# Fitting an antibody to a thioredoxin

Our target is thioredoxin from Nonlabens: MSKFGELINTEKPVLLSFFTEWNEESQSMQDILKNVAATLGDQAKVIKINVDKNVELSNALRIKTLPTFILYKSGEMMWRQSGIQDGNALVTLLQQYS

We start from this antibody Fv: VH: QVQLKESGPGLVAPSQSLSITCTVSGFSLTSYHVHWVRQPPGKGLEWLGVIFRLGKTYYNSALMSRLSINRDNSKSQVFLKLNSLQTDDTAIYYCARTRGRDSGEMKYWGQGTLVTVSA VL: DIQMTQSPASLSASVGETVTITCRASENIDRVLAWYQHKQGKSPQLLVYNANTLLEGVPSRFSGSGSGTQFSLKINSLQPEDFGSYYCQHPEPSSNTFGGGTKLEIK

Computed backbone of the complex, before any changes:
């Protein structure tokens, strides 16, 4: 089983957030995502993926603009959106899949 | 097409401030990051800082108390200012644009401008 | 603060020889490493990024390798235009550290 497959193959929702150190928009999400993770606790996982350190995965998922968010549950992609996201909207989204 | 050109004072006295202008063409300053790098005589390359396409700046920690980077996007100009000059600030100063919109590697370089700090 | 240590600092070689320049990072930097060539009187030129990706237009006799903390630039069959200085760099906004450089001289 791939490392990525293990990451997303859980019953609770997993939010992936794609970023780079060189992309200002995705960097602006870092504190917001910390708060989303803290609010949800055990209900969801929030995982940041550095595109520069995960080039093959990012290409396979066709990550074109940053930030990009992908929600998985039990290995299935449930939602995907590019661009800056509202933290409260992300909490609500993840609670729907908890 | 993509071009950068540094323009500086040539000779500056110690304790004064250095101002260098990087004039760019072939791209917008709001689309790519621009770095400053210098090379003192007989020494290696030293990264000074970067201004991101959206305006955030990062500086070499050893110089950050004396260094600032600003820009005028409408004039396609990036400015380097270094205060409290010492003779070991003598160097060729370069500006450089990144390879990609959100990459850090410096693909396009100016020709460099020599700045000598001497009494 | 990530430090980049290059070796050797100076290297003499003849046209036609193959040389290898090394770069060590003080911390794991994955493959986030670039190589530059800098000839006297010229601007630096990017050769390699992401440790092993050759910039378009750079001769195929150049190759980069490594990951983590150990990296190499290899130049096969040296040409007269290859003599000069070479620098590795970790391009990260908070720590854009160059290695100390390797001066490649004609023997």
């Amino acid at each position: 089983m791939s490392k990525f497959g293990e990451l997303i193959n859980t019953e609770k929702p997993v939010l992936l957030s794609f970023f780079t150190e060189w992309n200002e928009e995705s960097q602006s999400m870092q504190d917001i995502l910390k708060n989303v993770a803290a609010t949800l606790g055990d209900q969801a996982k929030v995982i940041k993926i550095n595109v520069d350190k995960n080039v093959e995965l990012s290409n396979a998922l066709r990550i074109k603009t940053l930030p990009t968010f992908i929600l998985y549950k039990s290995g299935e992609m449930m939602w995907r959106q590019s661009g800056i996201q509202d933290g409260n909207a992300l909490v609500t989204l993840l609670q729907q899949y908890s | 097409q993509v071009q950068l050109k540094e323009s500086g004072p040539g000779l500056v006295a110690p304790s004064q401030s250095l101002s260098i202008t990087c004039t760019v063409s072939g791209f917008s300053l709001t689309s790519y990051h621009v770095h400053w790098v210098r090379q003192p005589p007989g020494k290696g390359l030293e990264w000074l800082g970067v201004i991101f396409r959206l305006g955030k700046t990062y500086y070499n920690s050893a110089l950050m108390s004396r260094l600032s980077i600003n820009r005028d996007n409408s004039k396609s100009q990036v400015f380097l200012k270094l205060n409290s000059l010492q003779t070991d600030d003598t160097a060729i100063y370069y500006c450089a644009r990144t390879r990609g919109r959100d990459s850090g590697e410096m693909k396009y370089w100016g020709q460099g401008t020599l700045v000598t700090v001497s009494a | 603060d990530i430090q980049m240590t290059q070796s050797p600092a100076s290297l003499s070689a003849s046209v036609g020889e193959t040389v290898t320049i090394t770069c060590r990072a003080s911390e794991n930097i994955d493959r986030v490493l670039a190589w530059y060539q800098h000839k006297q009187g010229k601007s630096p030129q990017l050769l390699v990024y992401n440790a092993n990706t050759l910039l378009e237009g750079v001769p195929s006799r150049f190759s980069g390798s490594g990951s983590g903390t150990q990296f190499s630039l290899k130049i096969n069959s040296l040409q007269p235009e290859d003599f000069g200085s070479y620098y590795c760099q970790h391009p990260e906004p908070s720590s854009n550290t160059f290695g100390g450089g390797t001066k490649l001289e004609i023997k």

The site takes in the target's Thr20 to Gln27 stretch, a charged patch from Asp52 to Glu56, and a loop from Lys64 to Leu66. I'll label antibody residues HC or LC, for heavy or light chain, numbering each chain sequentially. Unlabelled residues are the target's.

All the structures and binding effects here are computed, and none is measured. In each round, a script makes substitutions in the parent sequence, our best design so far.

## Around Trp22 and Glu24

We begin with HC L54N. The leucine rests against Glu24 and hydrogen-bonds to it through its backbone. Predicted binding is much weaker, and the complex cannot be modelled with confidence. Asparagine has the same backbone, so the loss of nonpolar packing may be responsible.

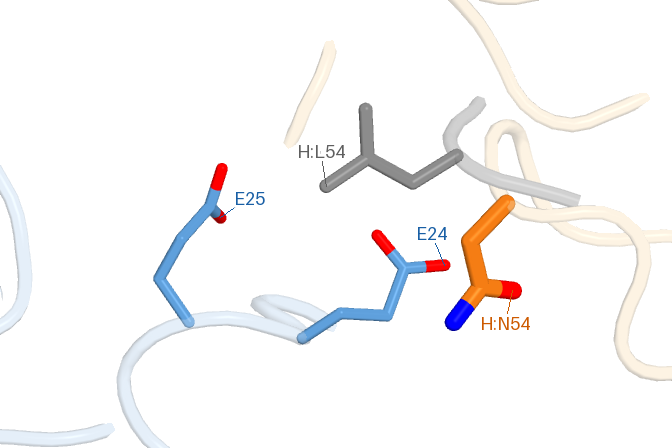
HC L54N beside Glu24 and Glu25, with the old side chain gray, the new one orange and target residues blue. Dashes in these pictures mark polar contacts in a single prediction; the discussion ignores those that don't recur across predictions.

Round two is HC H33Y + S103E + G104M. The histidine lies against Trp22 and hydrogen-bonds to its backbone, while the other two only graze it. The combination is predicted to be very harmful, and no reliable structure emerges. Three larger side chains could crowd the tryptophan, though we cannot single one out.

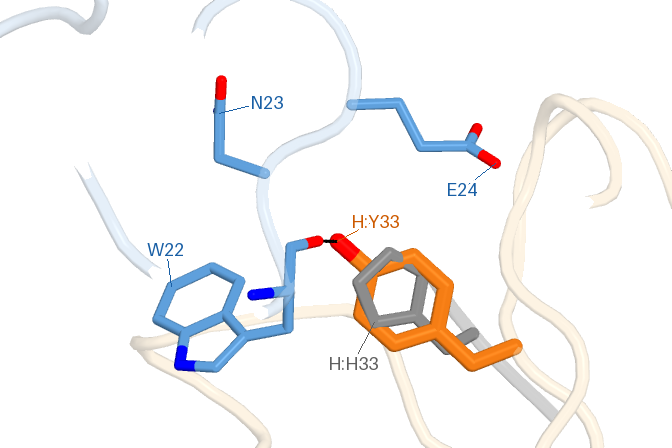
HC H33Y with Trp22, Asn23 and Glu24.

Next comes HC H33G + LC D30G + LC P91L. Besides that histidine, we replace an aspartate salt-bridged to Lys53 and a proline whose backbone bonds to Trp22. Predicted binding is far weaker. The leucine keeps the backbone bond and LC Glu92 picks up Lys53, but neither glycine holds a contact, and LC Asn96 leaves Trp22. The tryptophan's pocket has probably loosened.

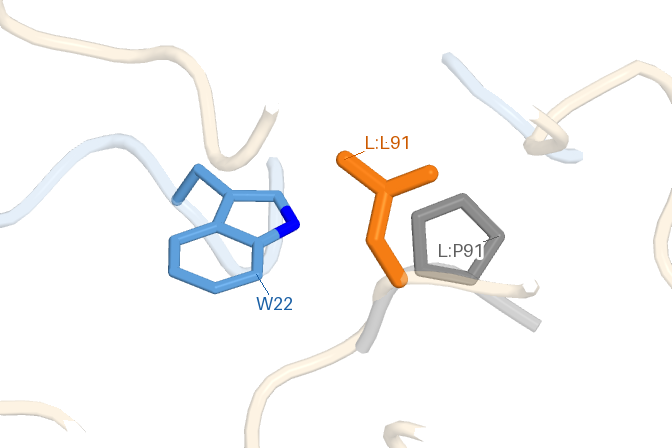
LC P91L next to Trp22.

In round four, HC H33G + T98V + R99L changes the histidine on Trp22 and two residues without lasting target contact. This is predicted to be severely harmful, leaving the binding mode uncertain. The missing histidine is the natural suspect, but it is not isolated here.

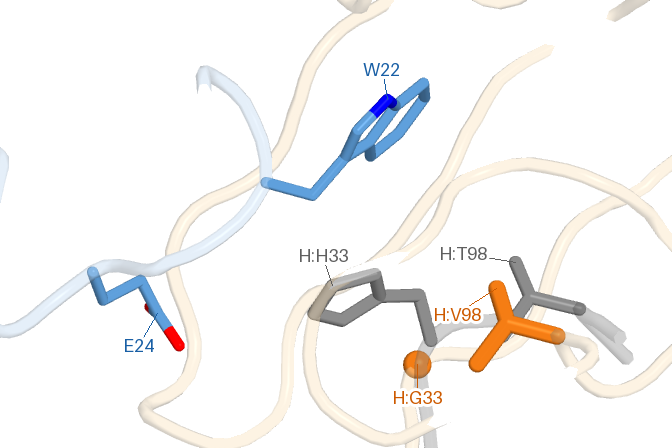
HC H33G + T98V, shown with Trp22 and Glu24.

## From Gln27 to the Leu66 loop

Still on the starting design, we try HC D102Y + HC S103R + LC N50M. The aspartate touches Trp22 and hydrogen-bonds to Asn23, the serine brushes Trp22, and the asparagine has no regular partner. Predicted binding is stronger, and this becomes the parent sequence.

HC Tyr102 now lies across Asn23, Thr65 and Leu66, hydrogen-bonding to the Leu66 backbone. HC Arg103 forms a salt bridge with Asp52, and LC Met50 just reaches Asp52 and Val55. Elsewhere, HC Arg53 gains a hydrogen bond to Asn23, and HC Lys56 one to Gln27. The wider footprint probably explains the gain, with credit going to the set.

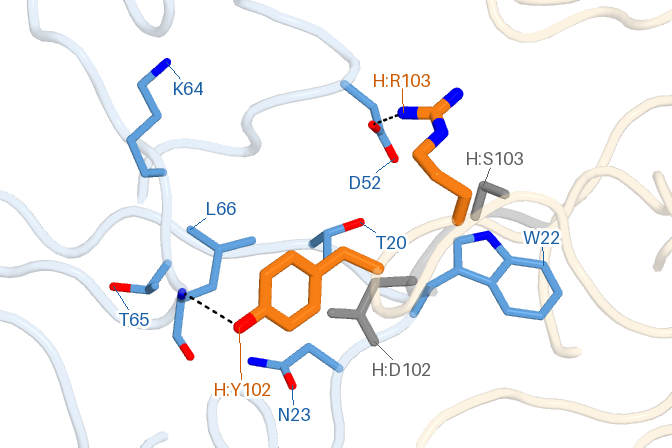
HC D102Y + S103R among Trp22, Asn23, Asp52, Thr65 and Leu66.

Round six brings HC K56V + HC Y58S + LC N96V. The lysine holds Glu24, both it and the tyrosine hydrogen-bond to Gln27, and the asparagine flanks Trp22. The result is much weaker predicted binding, with no dependable placement of the antibody. Valine and serine may be too short to reach Gln27, and a positive charge disappears beside Glu24.

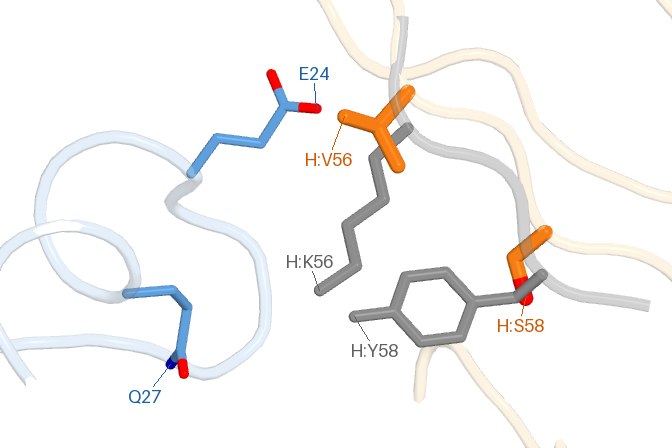
HC K56V + Y58S near Glu24 and Gln27.

What about HC R101W, at an arginine that only skims Trp22? It is predicted to be very harmful. The new ring settles on Asn23, Thr65 and Leu66, while the second HC loop loses contacts with Asn23, Glu25 and Gln27. Notice that HC Tyr102 already uses that surface, so the two rings may compete.

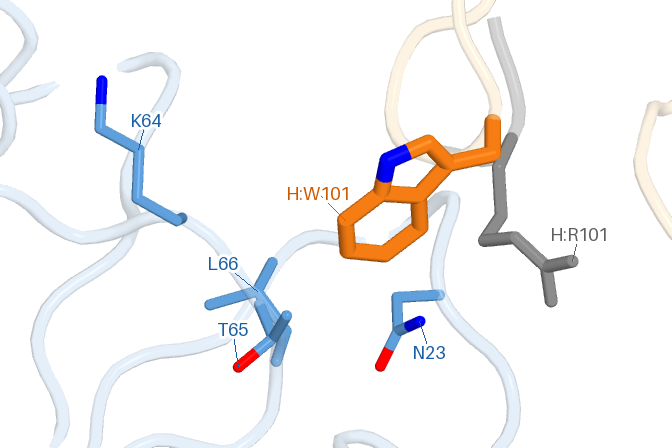
HC R101W with Asn23, Lys64, Thr65 and Leu66.

## The Asp52 patch and its neighbours

Round eight, LC V32I, enlarges a valine at the edge of Asp52. It is predicted to be harmless but no better, so the parent sequence stays. Isoleucine fits against Asp52 and Lys53, yet that extra contact apparently adds little.

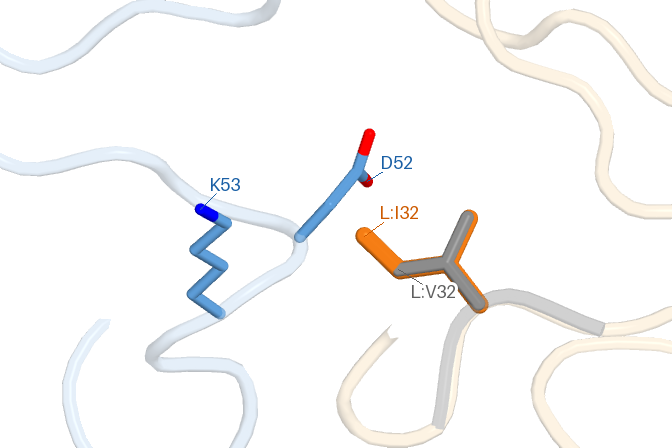
LC V32I beside Asp52 and Lys53.

Now take HC R53K + HC Y102E + LC D30G. The arginine bonds to Asn23 and Glu25, the tyrosine covers the Leu66 loop, and the aspartate pairs with Lys53. Predicted binding is weaker. Lysine only grazes Glu24, glutamate keeps just Asn23, and glycine lets go of Lys53. Any of these losses could contribute, and keeping a positive charge does not preserve the Glu25 salt bridge here.

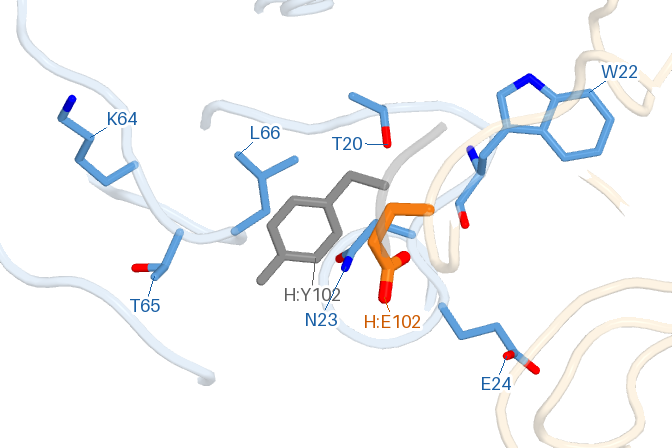
HC Y102E with Trp22, Asn23, Thr65 and Leu66.

Round ten is HC G55R + Y58Q + R103K. The glycine's backbone bonds to Glu24, the tyrosine to Gln27, and the arginine to Asp52. Predicted binding is essentially unchanged, and we keep the parent sequence. The backbone bond survives and lysine takes over the salt bridge. Glutamine misses Gln27, while HC Val50 meets Trp22, so the tyrosine's bond seems either dispensable or compensated.

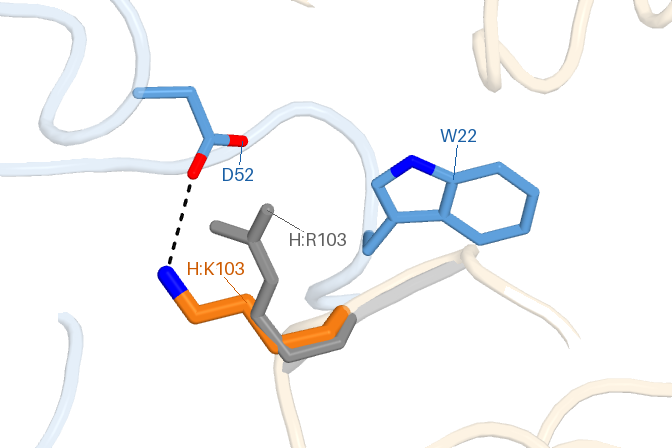
HC R103K near Trp22 and Asp52.

With HC G55F + HC R103Y + LC P91Y, we revisit those links to Glu24 and Asp52, plus the proline's backbone bond to Trp22. This time predicted binding is far weaker. Only the Trp22 bond survives among the three. Set against the previous round, this suggests the acidic surface suits positive side chains better than aromatic ones, though the LC substitution may also cost something.

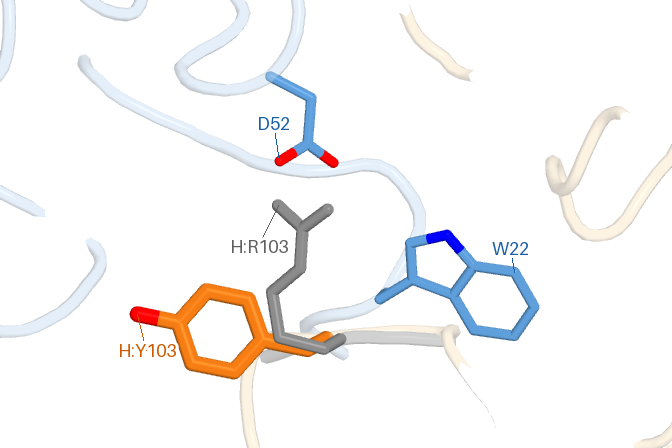
HC R103Y, shown with Trp22 and Asp52.

## The Trp22 pocket and its surroundings

Round twelve tests HC R99L alone, at an arginine with no persistent target contact. It is predicted to be helpful, and it joins the parent sequence. Leucine makes no lasting contact either, and LC Arg31 even loses a salt bridge to Glu56, so the contacts don't explain the gain. In round four, its companions may have masked a benefit.

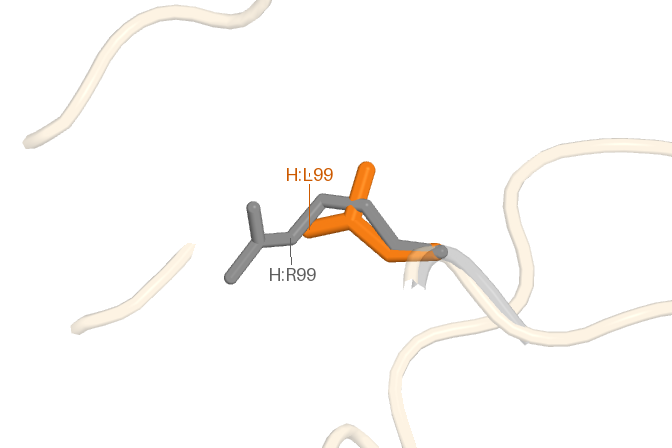
HC R99L, with no target residue close enough to draw.

Next is HC Y58I + LC P91E + LC P93K. The tyrosine bonds to Gln27, the first proline bonds to Trp22, and the second leans on Glu21 and Trp22. Together they are predicted to be harmful. Glutamate keeps the backbone bond, but isoleucine and lysine find no stable partner. Since losing the tyrosine was tolerated earlier, I suspect the prolines, which may stiffen their loop against Trp22.

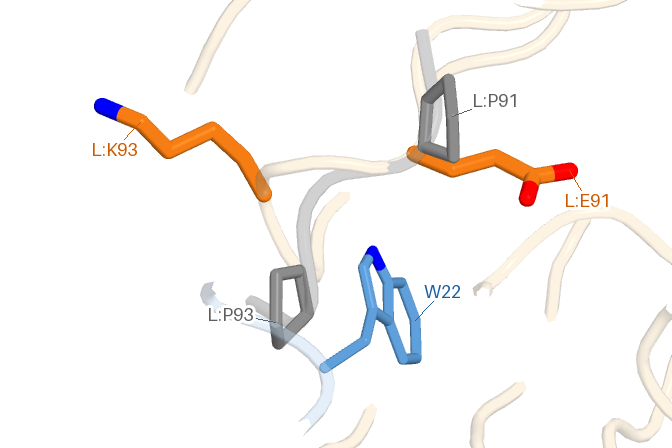
LC P91E + P93K beside Trp22, with the old binder laid onto the new pose.

Round fourteen, HC F52P + R53Y + L54N, replaces three neighbours that together grip Trp22 through Glu25. Predicted binding is much weaker, and there is no trustworthy complex to inspect. Removing an aromatic ring, a salt bridge and nonpolar packing at once is probably too much, and proline may also bend the loop.

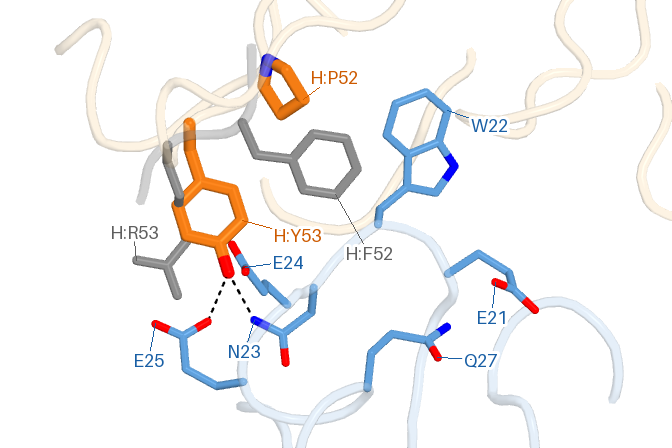
HC F52P + R53Y facing Trp22, Asn23, Glu24 and Glu25.

Then we have LC V32I + L55A + E92I. The valine brushes Asp52, the leucine has no steady partner, and the glutamate skims Trp22. Predicted binding comes out stronger, and all three enter the parent sequence.

LC Ile32 sits against Asp52 and Lys53, LC Ile92 lightly meets Glu21 and Trp22, and LC Ala55 stays off the target. LC Arg31 regains Glu56. Because LC V32I alone was neutral in an earlier parent, the others or the combination probably matter, perhaps by removing a negative charge near Glu21.

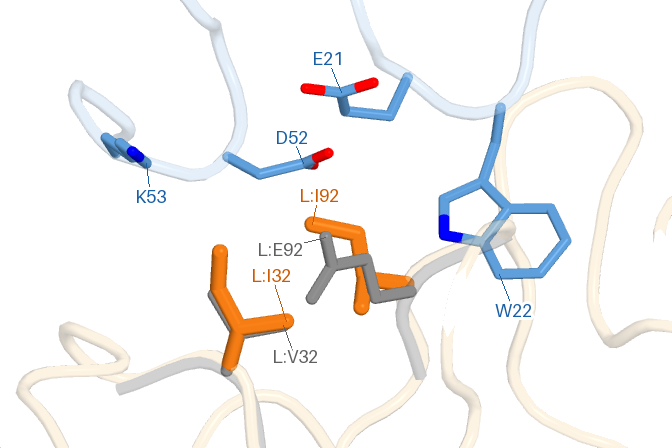
LC V32I + E92I with Glu21, Trp22, Asp52 and Lys53.

Round sixteen is HC H33E, changing only the histidine that lies on Trp22 and bonds to its backbone. It is predicted to be very harmful, and no convincing binding mode is found. This isolates the position. Glutamate lacks the ring and brings negative charge near Glu24. Tyrosine and glycine also appeared only in much weaker predictions, so histidine's particular size and hydrogen bonding seem to matter.

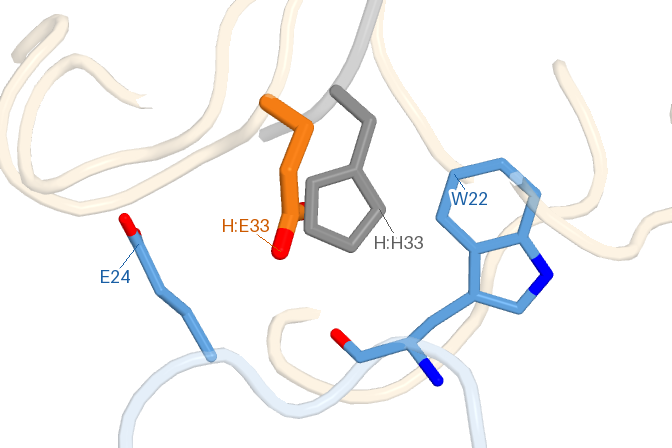
HC H33E beside Trp22 and Glu24.

## The whole interface

The best design comes from round fifteen and carries HC R99L + D102Y + S103R and LC V32I + N50M + L55A + E92I. Its interface is confidently modelled, and predicted binding is far stronger than at the start.

Here is its sequence: VH: QVQLKESGPGLVAPSQSLSITCTVSGFSLTSYHVHWVRQPPGKGLEWLGVIFRLGKTYYNSALMSRLSINRDNSKSQVFLKLNSLQTDDTAIYYCARTLGRYRGEMKYWGQGTLVTVSA VL: DIQMTQSPASLSASVGETVTITCRASENIDRILAWYQHKQGKSPQLLVYMANTLAEGVPSRFSGSGSGTQFSLKINSLQPEDFGSYYCQHPIPSSNTFGGGTKLEIK

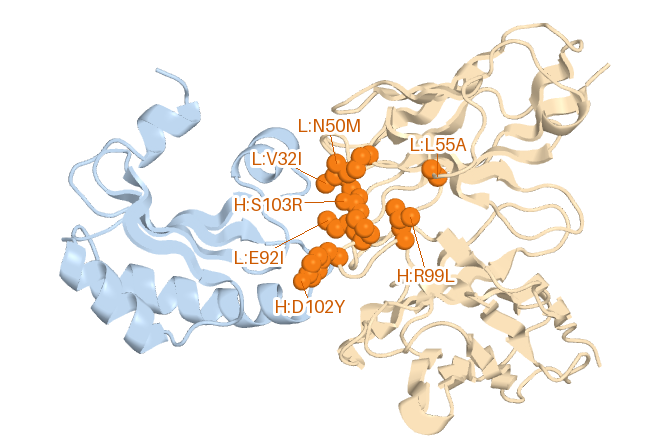
The final complex, with the target pale blue, the binder pale orange and substituted side chains as orange spheres.

So what does this target want? The predictions favor a ring-lined pocket for Trp22, with histidine at HC 33, supported by HC His35, HC Phe52, LC Pro91, LC Pro93 and LC Asn96. Along Glu24, Glu25 and Gln27, they favor nonpolar HC Leu54 with positive HC Arg53 and HC Lys56. Farther out, they favor tyrosine at HC 102 for the Leu66 loop, and arginine or lysine at HC 103 for Asp52. Leucine is preferred at HC 99, although it makes no steady contact.

The predictions argue against replacing HC His33 or HC Leu54, or adding tryptophan at HC 101. Less directly, because the evidence comes from grouped substitutions, they discourage removing those LC prolines or the positive charges that face this acidic site.